Mutating a minibinder against a Cytophagales DUF2442 protein

The target is a DUF2442 domain-containing protein from Cytophagales.

Target sequence: MLLKSDDIKRIEIDFDSGMLPPPFSHVFKLKISFEKGFINTQFTVHYTDRDELTEDEIFSEGFTQDDDYSFIGEVPKVWEQPLISLYAQTKWSNKRELDENGGIKVFAKDTHGKISRSIPMNQEEWHMLAQEFIQAIYEINQKEAPLTIRYKSITKETVDEYALTVKFSVRKVIIEKNGEITEWNWDESRQLLSYIYLPDYDYEVASDSPPKKRGQYIDCGDGFWHKFGKGVNNLDESFDAVSKIQEGFENLNQK

Starting binder: RRRRLKFWLIFMATFVLQRFGGDLTEEEFRRRFSRFSGFALTEDEEEFLRRFLERYRAFRRRR

Modelled complex:
Amino acid sequence: MLLKSDDIKRIEIDFDSGMLPPPFSHVFKLKISFEKGFINTQFTVHYTDRDELTEDEIFSEGFTQDDDYSFIGEVPKVWEQPLISLYAQTKWSNKRELDENGGIKVFAKDTHGKISRSIPMNQEEWHMLAQEFIQAIYEINQKEAPLTIRYKSITKETVDEYALTVKFSVRKVIIEKNGEITEWNWDESRQLLSYIYLPDYDYEVASDSPPKKRGQYIDCGDGFWHKFGKGVNNLDESFDAVSKIQEGFENLNQK
Amino acid sequence: RRRRLKFWLIFMATFVLQRFGGDLTEEEFRRRFSRFSGFALTEDEEEFLRRFLERYRAFRRRR
Repeated sequence: MLLKSDDIKRIEIDFDSGMLPPPFSHVFKLKISFEKGFINTQFTVHYTDRDELTEDEIFSEGFTQDDDYSFIGEVPKVWEQPLISLYAQTKWSNKRELDENGGIKVFAKDTHGKISRSIPMNQEEWHMLAQEFIQAIYEINQKEAPLTIRYKSITKETVDEYALTVKFSVRKVIIEKNGEITEWNWDESRQLLSYIYLPDYDYEVASDSPPKKRGQYIDCGDGFWHKFGKGVNNLDESFDAVSKIQEGFENLNQK
Repeated sequence: RRRRLKFWLIFMATFVLQRFGGDLTEEEFRRRFSRFSGFALTEDEEEFLRRFLERYRAFRRRR
């Protein structure tokens, strides 16, 4: 920890895509200033080295002339604690520069004007937090919708439906069970969400329509219904993610 | 409504390459990408990621 985390006023996250050719290569910068009641945010994405390509080469890859992105705006203060906590828990590299493979570099400034520029050793955690914060930005700017995961259990006696909506813009998780809406603790929801991304989802047997036959089904946010027992398969024999997902949703059914 | 911005596809794919290396087969890359993202890939998105990986490997060979 280079600066005292309680004194941090500003964090900048710089990303370099590294060994990536145009039109994919890019850099982004998140400039985050903690204010009373909100976070002042600037976010830029710049695609690099596209002057090496013709317009036809760029367009053939599905890109445009206007892929660079910028955002200036306020993000809810609820995002401050995750950023400060990650900074406080980070072990910093002795390296002063990213290597050719790119990654994340962090700038911080405290209330006394002290600064640091360092490379976090826990790159994966910074990458994941940046990803969530950028999703919040895209939701605020209406470029992305919140993540919605749906689970449906159809038995002989009952039909139970769950919708789990992750609103990154406000850092909230909403549970809708058979029309009844409650809020679920963000940190508690992380475990279930982490399991949902582990299985292999077989899209050859998936449906884009809500299921009507007996069984358990999940829409993992992709708009397709996957049936447990055939369409949702563990990839890691040492960890039964499939059962953990079903248990996670069934536990939401308890009073 | 757009389900995923191209930036998300690139950012997730870059993370897969940074974590697991560029030696992955197309099948291994796609499996790890799908596992990380949790999203169905359309035919166009699968083709996009295939070209992404091909361009990445060609670029690395020049170095």

All structures and binding outcomes here are computational predictions, and none has been measured.

The first variant was L5F + F15M + F36L, and its predicted affinity stayed about level with the starting binder's. F5 kept contact with target Y138 but traded E144, including a backbone hydrogen bond, for K143. In the first helix, M15 stayed against target E124 and touched M128 instead of H127, while L36 gave up only marginal contacts. These hydrophobic swaps seemed tolerable as a set, but the parent sequence stayed unchanged.

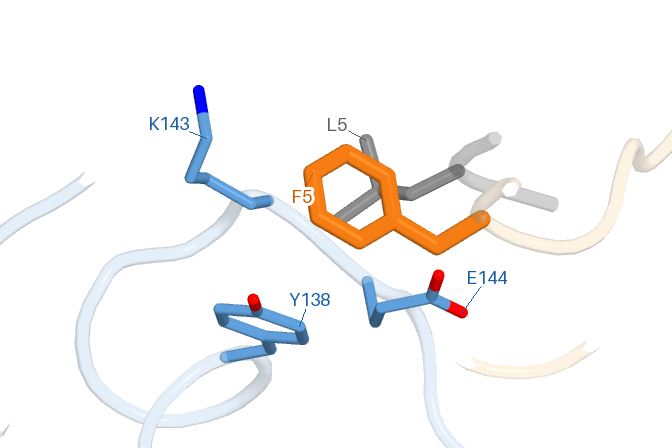
L5F beside target Y138, K143 and E144, with the old side chain gray, the new one orange and target residues blue. Each close-up shows one of several predicted models, with close polar atoms joined by dashes; the description keeps to bonds found in a majority of the models.

Adding S34→R was expected to tighten binding. Serine at this second-helix position had no stable contact, whereas the long, positive arginine formed a salt bridge with target D200. Binder A40 also gained contact with target Y197, so the benefit could have come from the charge pair, from a small shift in the pose, or both. This became the parent sequence.

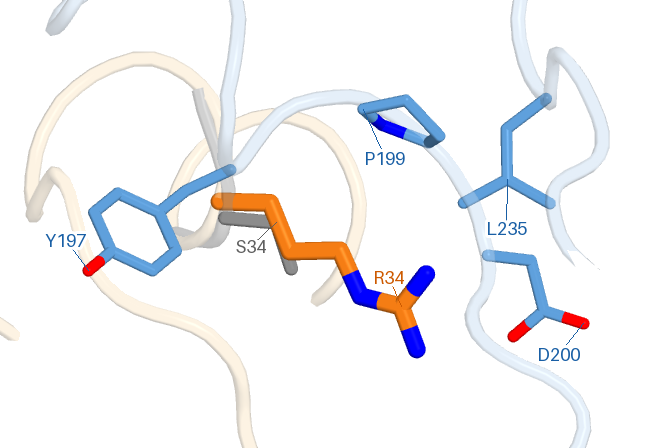
S34R near target Y197, P199 and D200, with the old binder overlaid on the new pose.

For R4→L, the computed binding was essentially unaltered. Arginine in the N-terminal loop had formed a salt bridge with target E144, which leucine only grazed. That charge pair apparently contributed little, as is common in flexible, solvent-exposed segments. The mutation was not kept.

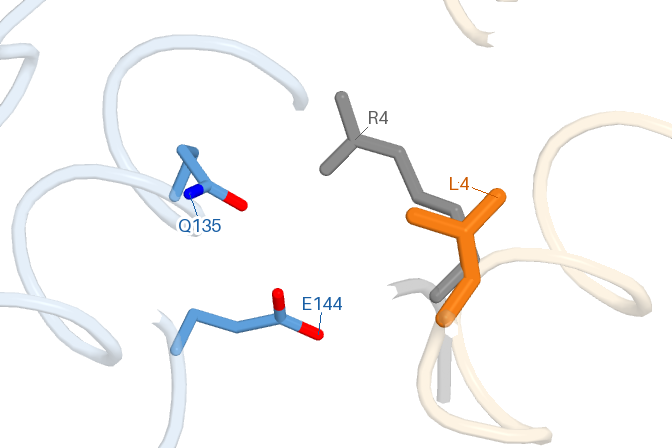
R4L with target Q135 and E144.

With F11→I, predicted affinity fell below that of the parent sequence. The phenylalanine, in the first helix, had touched target F15, F28, H127 and Q131. Isoleucine retained only F28 and the backbone hydrogen bond to H127, and binder F7 lost target I134. A shorter, branched side chain probably could not fill the space the flat ring occupied, so F11 stayed.

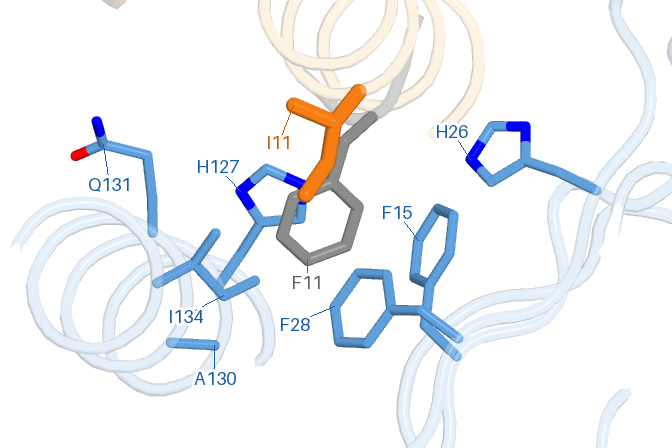
F11I among target F15, F28, H127 and Q131.

Introducing F52→E was predicted to weaken binding greatly. This third-helix phenylalanine had rested against target L20 and F24. The variant could not be placed reliably on the target, so its new contacts were unknown. Most likely, removing the ring and putting a carboxylate against a greasy patch were both costly. It was discarded.

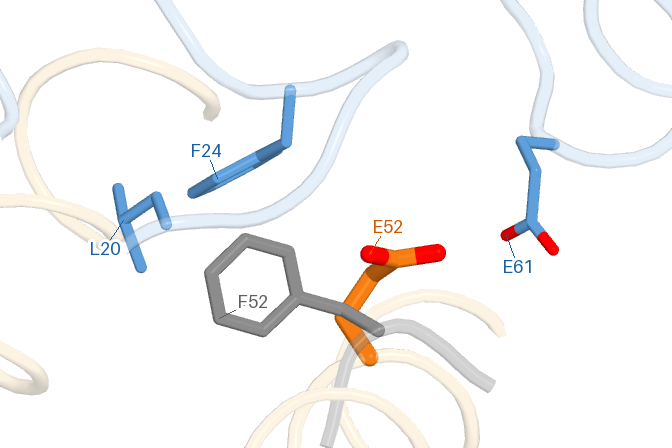
F52E with target L20, F24 and E61.

The calculation for W8→F gave much tighter binding. Tryptophan in the first helix had lain along target Q131, I134, Q135 and Y138, hydrogen bonding to Q135. Phenylalanine lost that bond but kept those neighbors and also touched E144. Meanwhile, binder L5 gained target K143 and binder F11 gained A130. The smaller ring may have let the helix settle more snugly, outweighing the lost hydrogen bond. F8 joined R34 in the parent sequence.

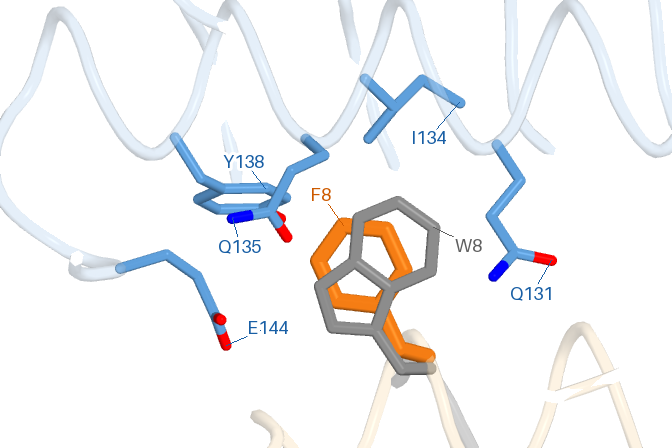
W8F against target Q131, I134, Q135 and Y138.

After A40→V, modelled affinity was roughly unchanged. This alanine, in the loop between the second and third helices, touched target Y197 and C220, and valine added I196 and Y201. Binder R30 gained a salt bridge with target D200, but binder R2 lost one with E144. Gains and losses may have cancelled, and alanine was retained.

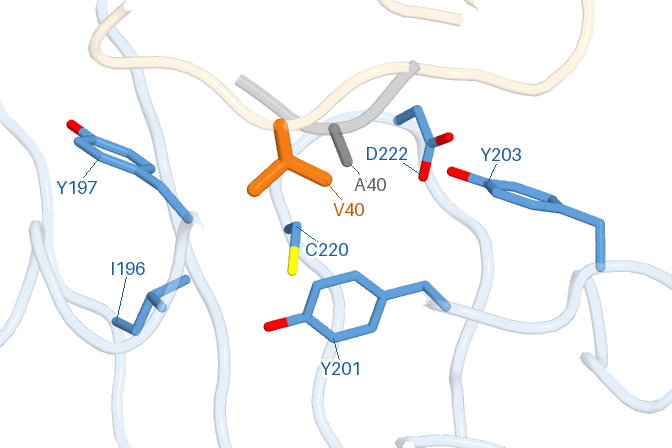
A40V near target I196, Y197, Y201 and C220.

Adding L17→M + F59→L + R60→S was expected to make binding far weaker. Near the end of the third helix, F59 had covered target M19, L20 and P21, while leucine reached only P21. Serine lost the contact R60 had made with M19, and M17 lost a faint one with target L20. Uncovering this hydrophobic loop was a plausible cause, though no single mutation could be blamed. None was kept.

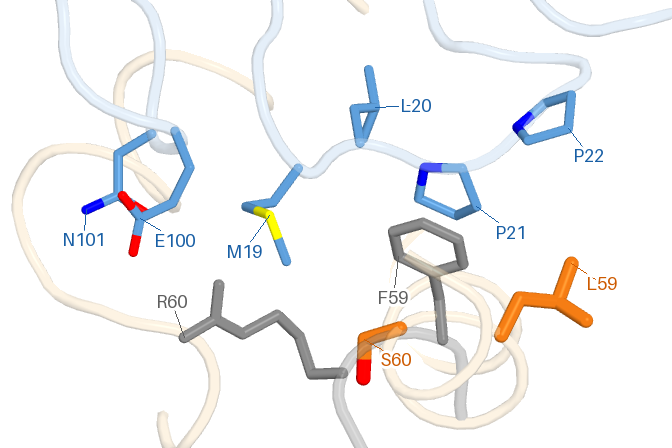
F59L and R60S by target M19, L20 and P21.

Computed binding for A40→G + R60→A + R63→K was about the same as for the parent sequence. Glycine only brushed target Y197 and C220, and A60 no longer reached M19. The terminal lysine kept M19 but lost the salt bridge R63 had made with target E100. The parent sequence stood. Since R60 could be shortened here, F59→L became the stronger suspect in the previous variant.

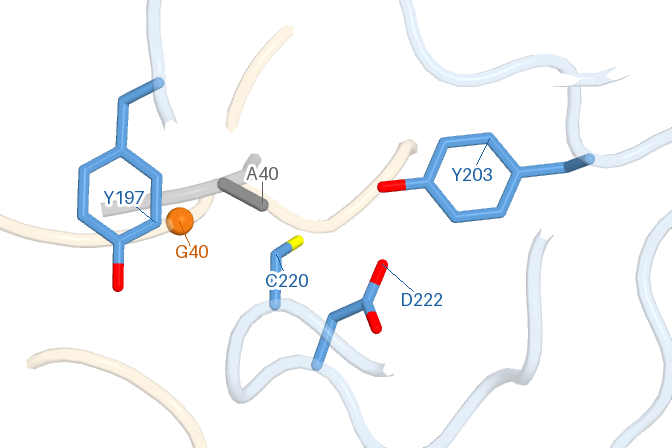
A40G near target Y197 and C220.

R55→M left predicted affinity about where it was. In the third helix, arginine had touched target F24, formed a salt bridge with E61 and hydrogen bonded to the P22 backbone. Methionine lost the polar interactions but lay against F24 and E61, so a long, flexible side chain apparently sufficed. It offered no advantage and was dropped.

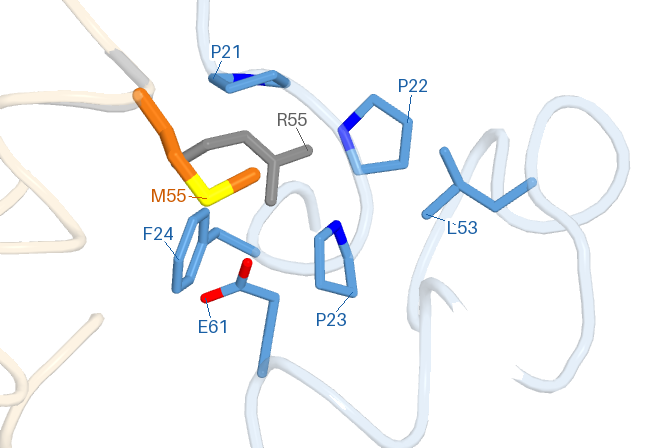
R55M with target P22, F24 and E61.

Putting in F8→Y + I10→F + R55→L was predicted to weaken binding severely. No dependable bound structure emerged, leaving only the old contacts to reason from. Tyrosine added a hydroxyl where binder F8 met target I134 and Y138, phenylalanine added bulk where I10 fitted against target F24, H26 and F63, and leucine removed the charge facing target E61. Crowding along the first helix was possible but unproven, and the variant was rejected.

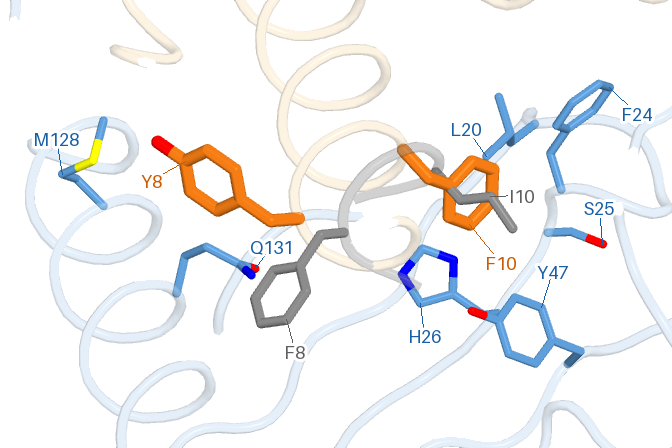
I10F and F8Y with target F24, H26, M128 and Q131.

The computed result for F15→L + L41→F + F48→S was far weaker binding, again without a trustworthy pose. Binder F15 had touched target E124 and H127, and L41 had only skimmed Y203. In the third helix, F48 had sat against target F24 and F63, which a small, polar serine would cover poorly. That made it a likely contributor, although the mutations were not separated. The parent sequence stayed.

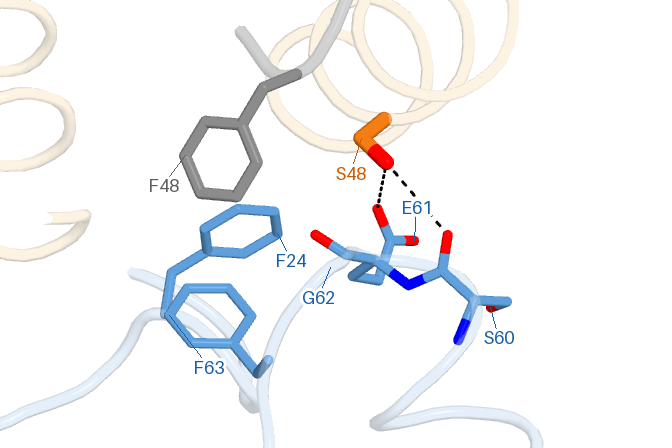
F48S with target F24 and F63.

With F8→Y + F15→Q + A40→D, predicted affinity dropped sharply. Y8 touched target M128 and Q131, having lost I134, Q135, Y138 and E144. Q15 left target H127 and hardly reached E124, while D40 exchanged Y197 and C220 for Y201 and a hydrogen bond to Y203. All the mutations added polarity, and none was kept. Both variants containing Y8 fared badly, suggesting an unwelcome hydroxyl, but neither tested it alone.

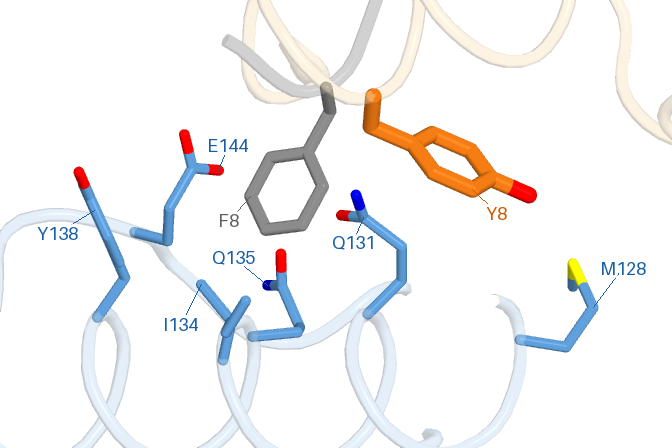
F8Y with target M128, Q131, I134 and Y138.

Adding F8→L + L17→F + F59→Y was expected to weaken binding. Leucine kept target Y138 and E144 but lost Q131, I134 and Q135. F17 made firmer contact with target L20, and Y59 kept L20 and P21 while exchanging M19 for P22. An underfilled site at position 8 would explain the decline, though the other mutations could have contributed. The variant was set aside.

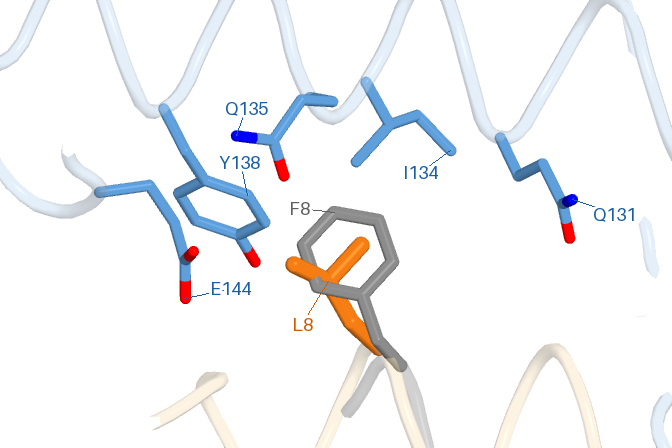
F8L with target Q131, I134, Q135 and Y138.

For R34→M, the calculation showed little change in binding. Methionine lost the salt bridge to target D200 and just grazed Y197, while binder R31 gained target L235. The charge pair was therefore not essential in this background, and the contacts did not fully explain the earlier gain over serine. A long side chain may have been enough. R34 remained.

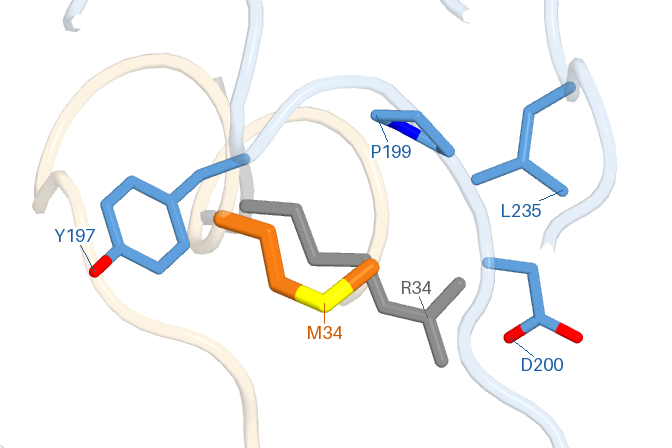
R34M near target Y197, D200 and L235.

With I10→V + F15→V + E43→P, predicted affinity improved over the parent sequence. V10 kept target F24, H26 and F63 with a smaller side chain, and V15 kept H127 while leaving E124. At the start of the third helix, where proline is often well tolerated, P43 touched target Y203, replacing a glutamate with no lasting contact. Binder Q18 gained contact with target F15 and a hydrogen bond to the S17 backbone. Less bulk may have helped the first helix seat, but the credit belonged to the set, which was carried forward.

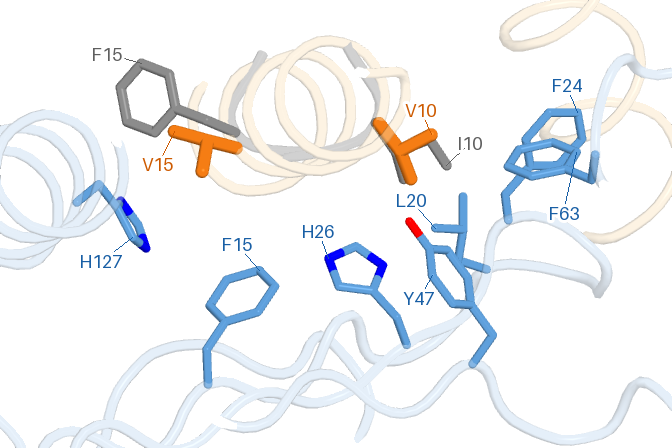
I10V and F15V with target F24, H26, F63 and H127.

That variant was the best overall, carrying W8→F + I10→V + F15→V + S34→R + E43→P. It had a confidently modelled interface and was predicted to bind far better than the starting binder.

Final binder: RRRRLKFFLVFMATVVLQRFGGDLTEEEFRRRFRRFSGFALTPDEEEFLRRFLERYRAFRRRR

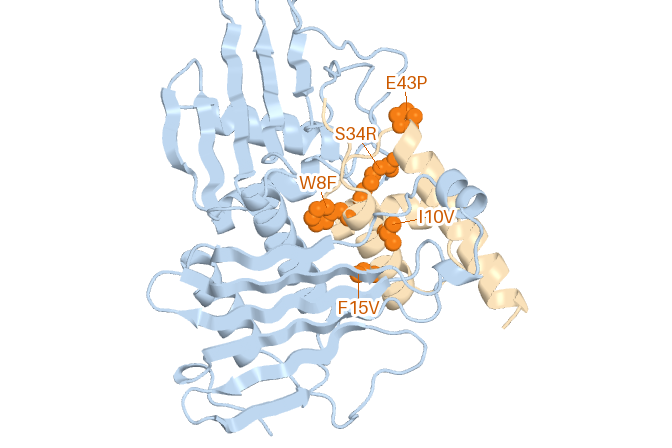
The whole final complex, with the target pale blue, the binder pale orange and side chains that differ from the start as orange spheres.

For this target, the predictions favored well-fitted hydrophobic side chains on the binder's first and third helices. The clearest preferences were phenylalanine at 8, against target Q131, I134, Q135 and Y138, at 11, against target F15, F28 and H127, and at 52, against target L20 and F24. Binder F7, never mutated, sat against target F28, F43, V45 and I134. Combined mutations also pointed, less certainly, to keeping F48 over target F24 and F63, and F59 over the M19 to P21 loop.

Valines at 10 and 15 with proline at 43 were favored together. Position 34 did well with a long side chain and 40 tolerated small, nonpolar ones, while the salt bridges from binder 4, 34, 55 and 63 each appeared dispensable. The predictions argued against tryptophan at 8, isoleucine at 11 and a negative charge at 52. More tentatively, they also discouraged tyrosine or leucine at 8, extra bulk at 10, and polar or smaller replacements for the third helix's contacting phenylalanines.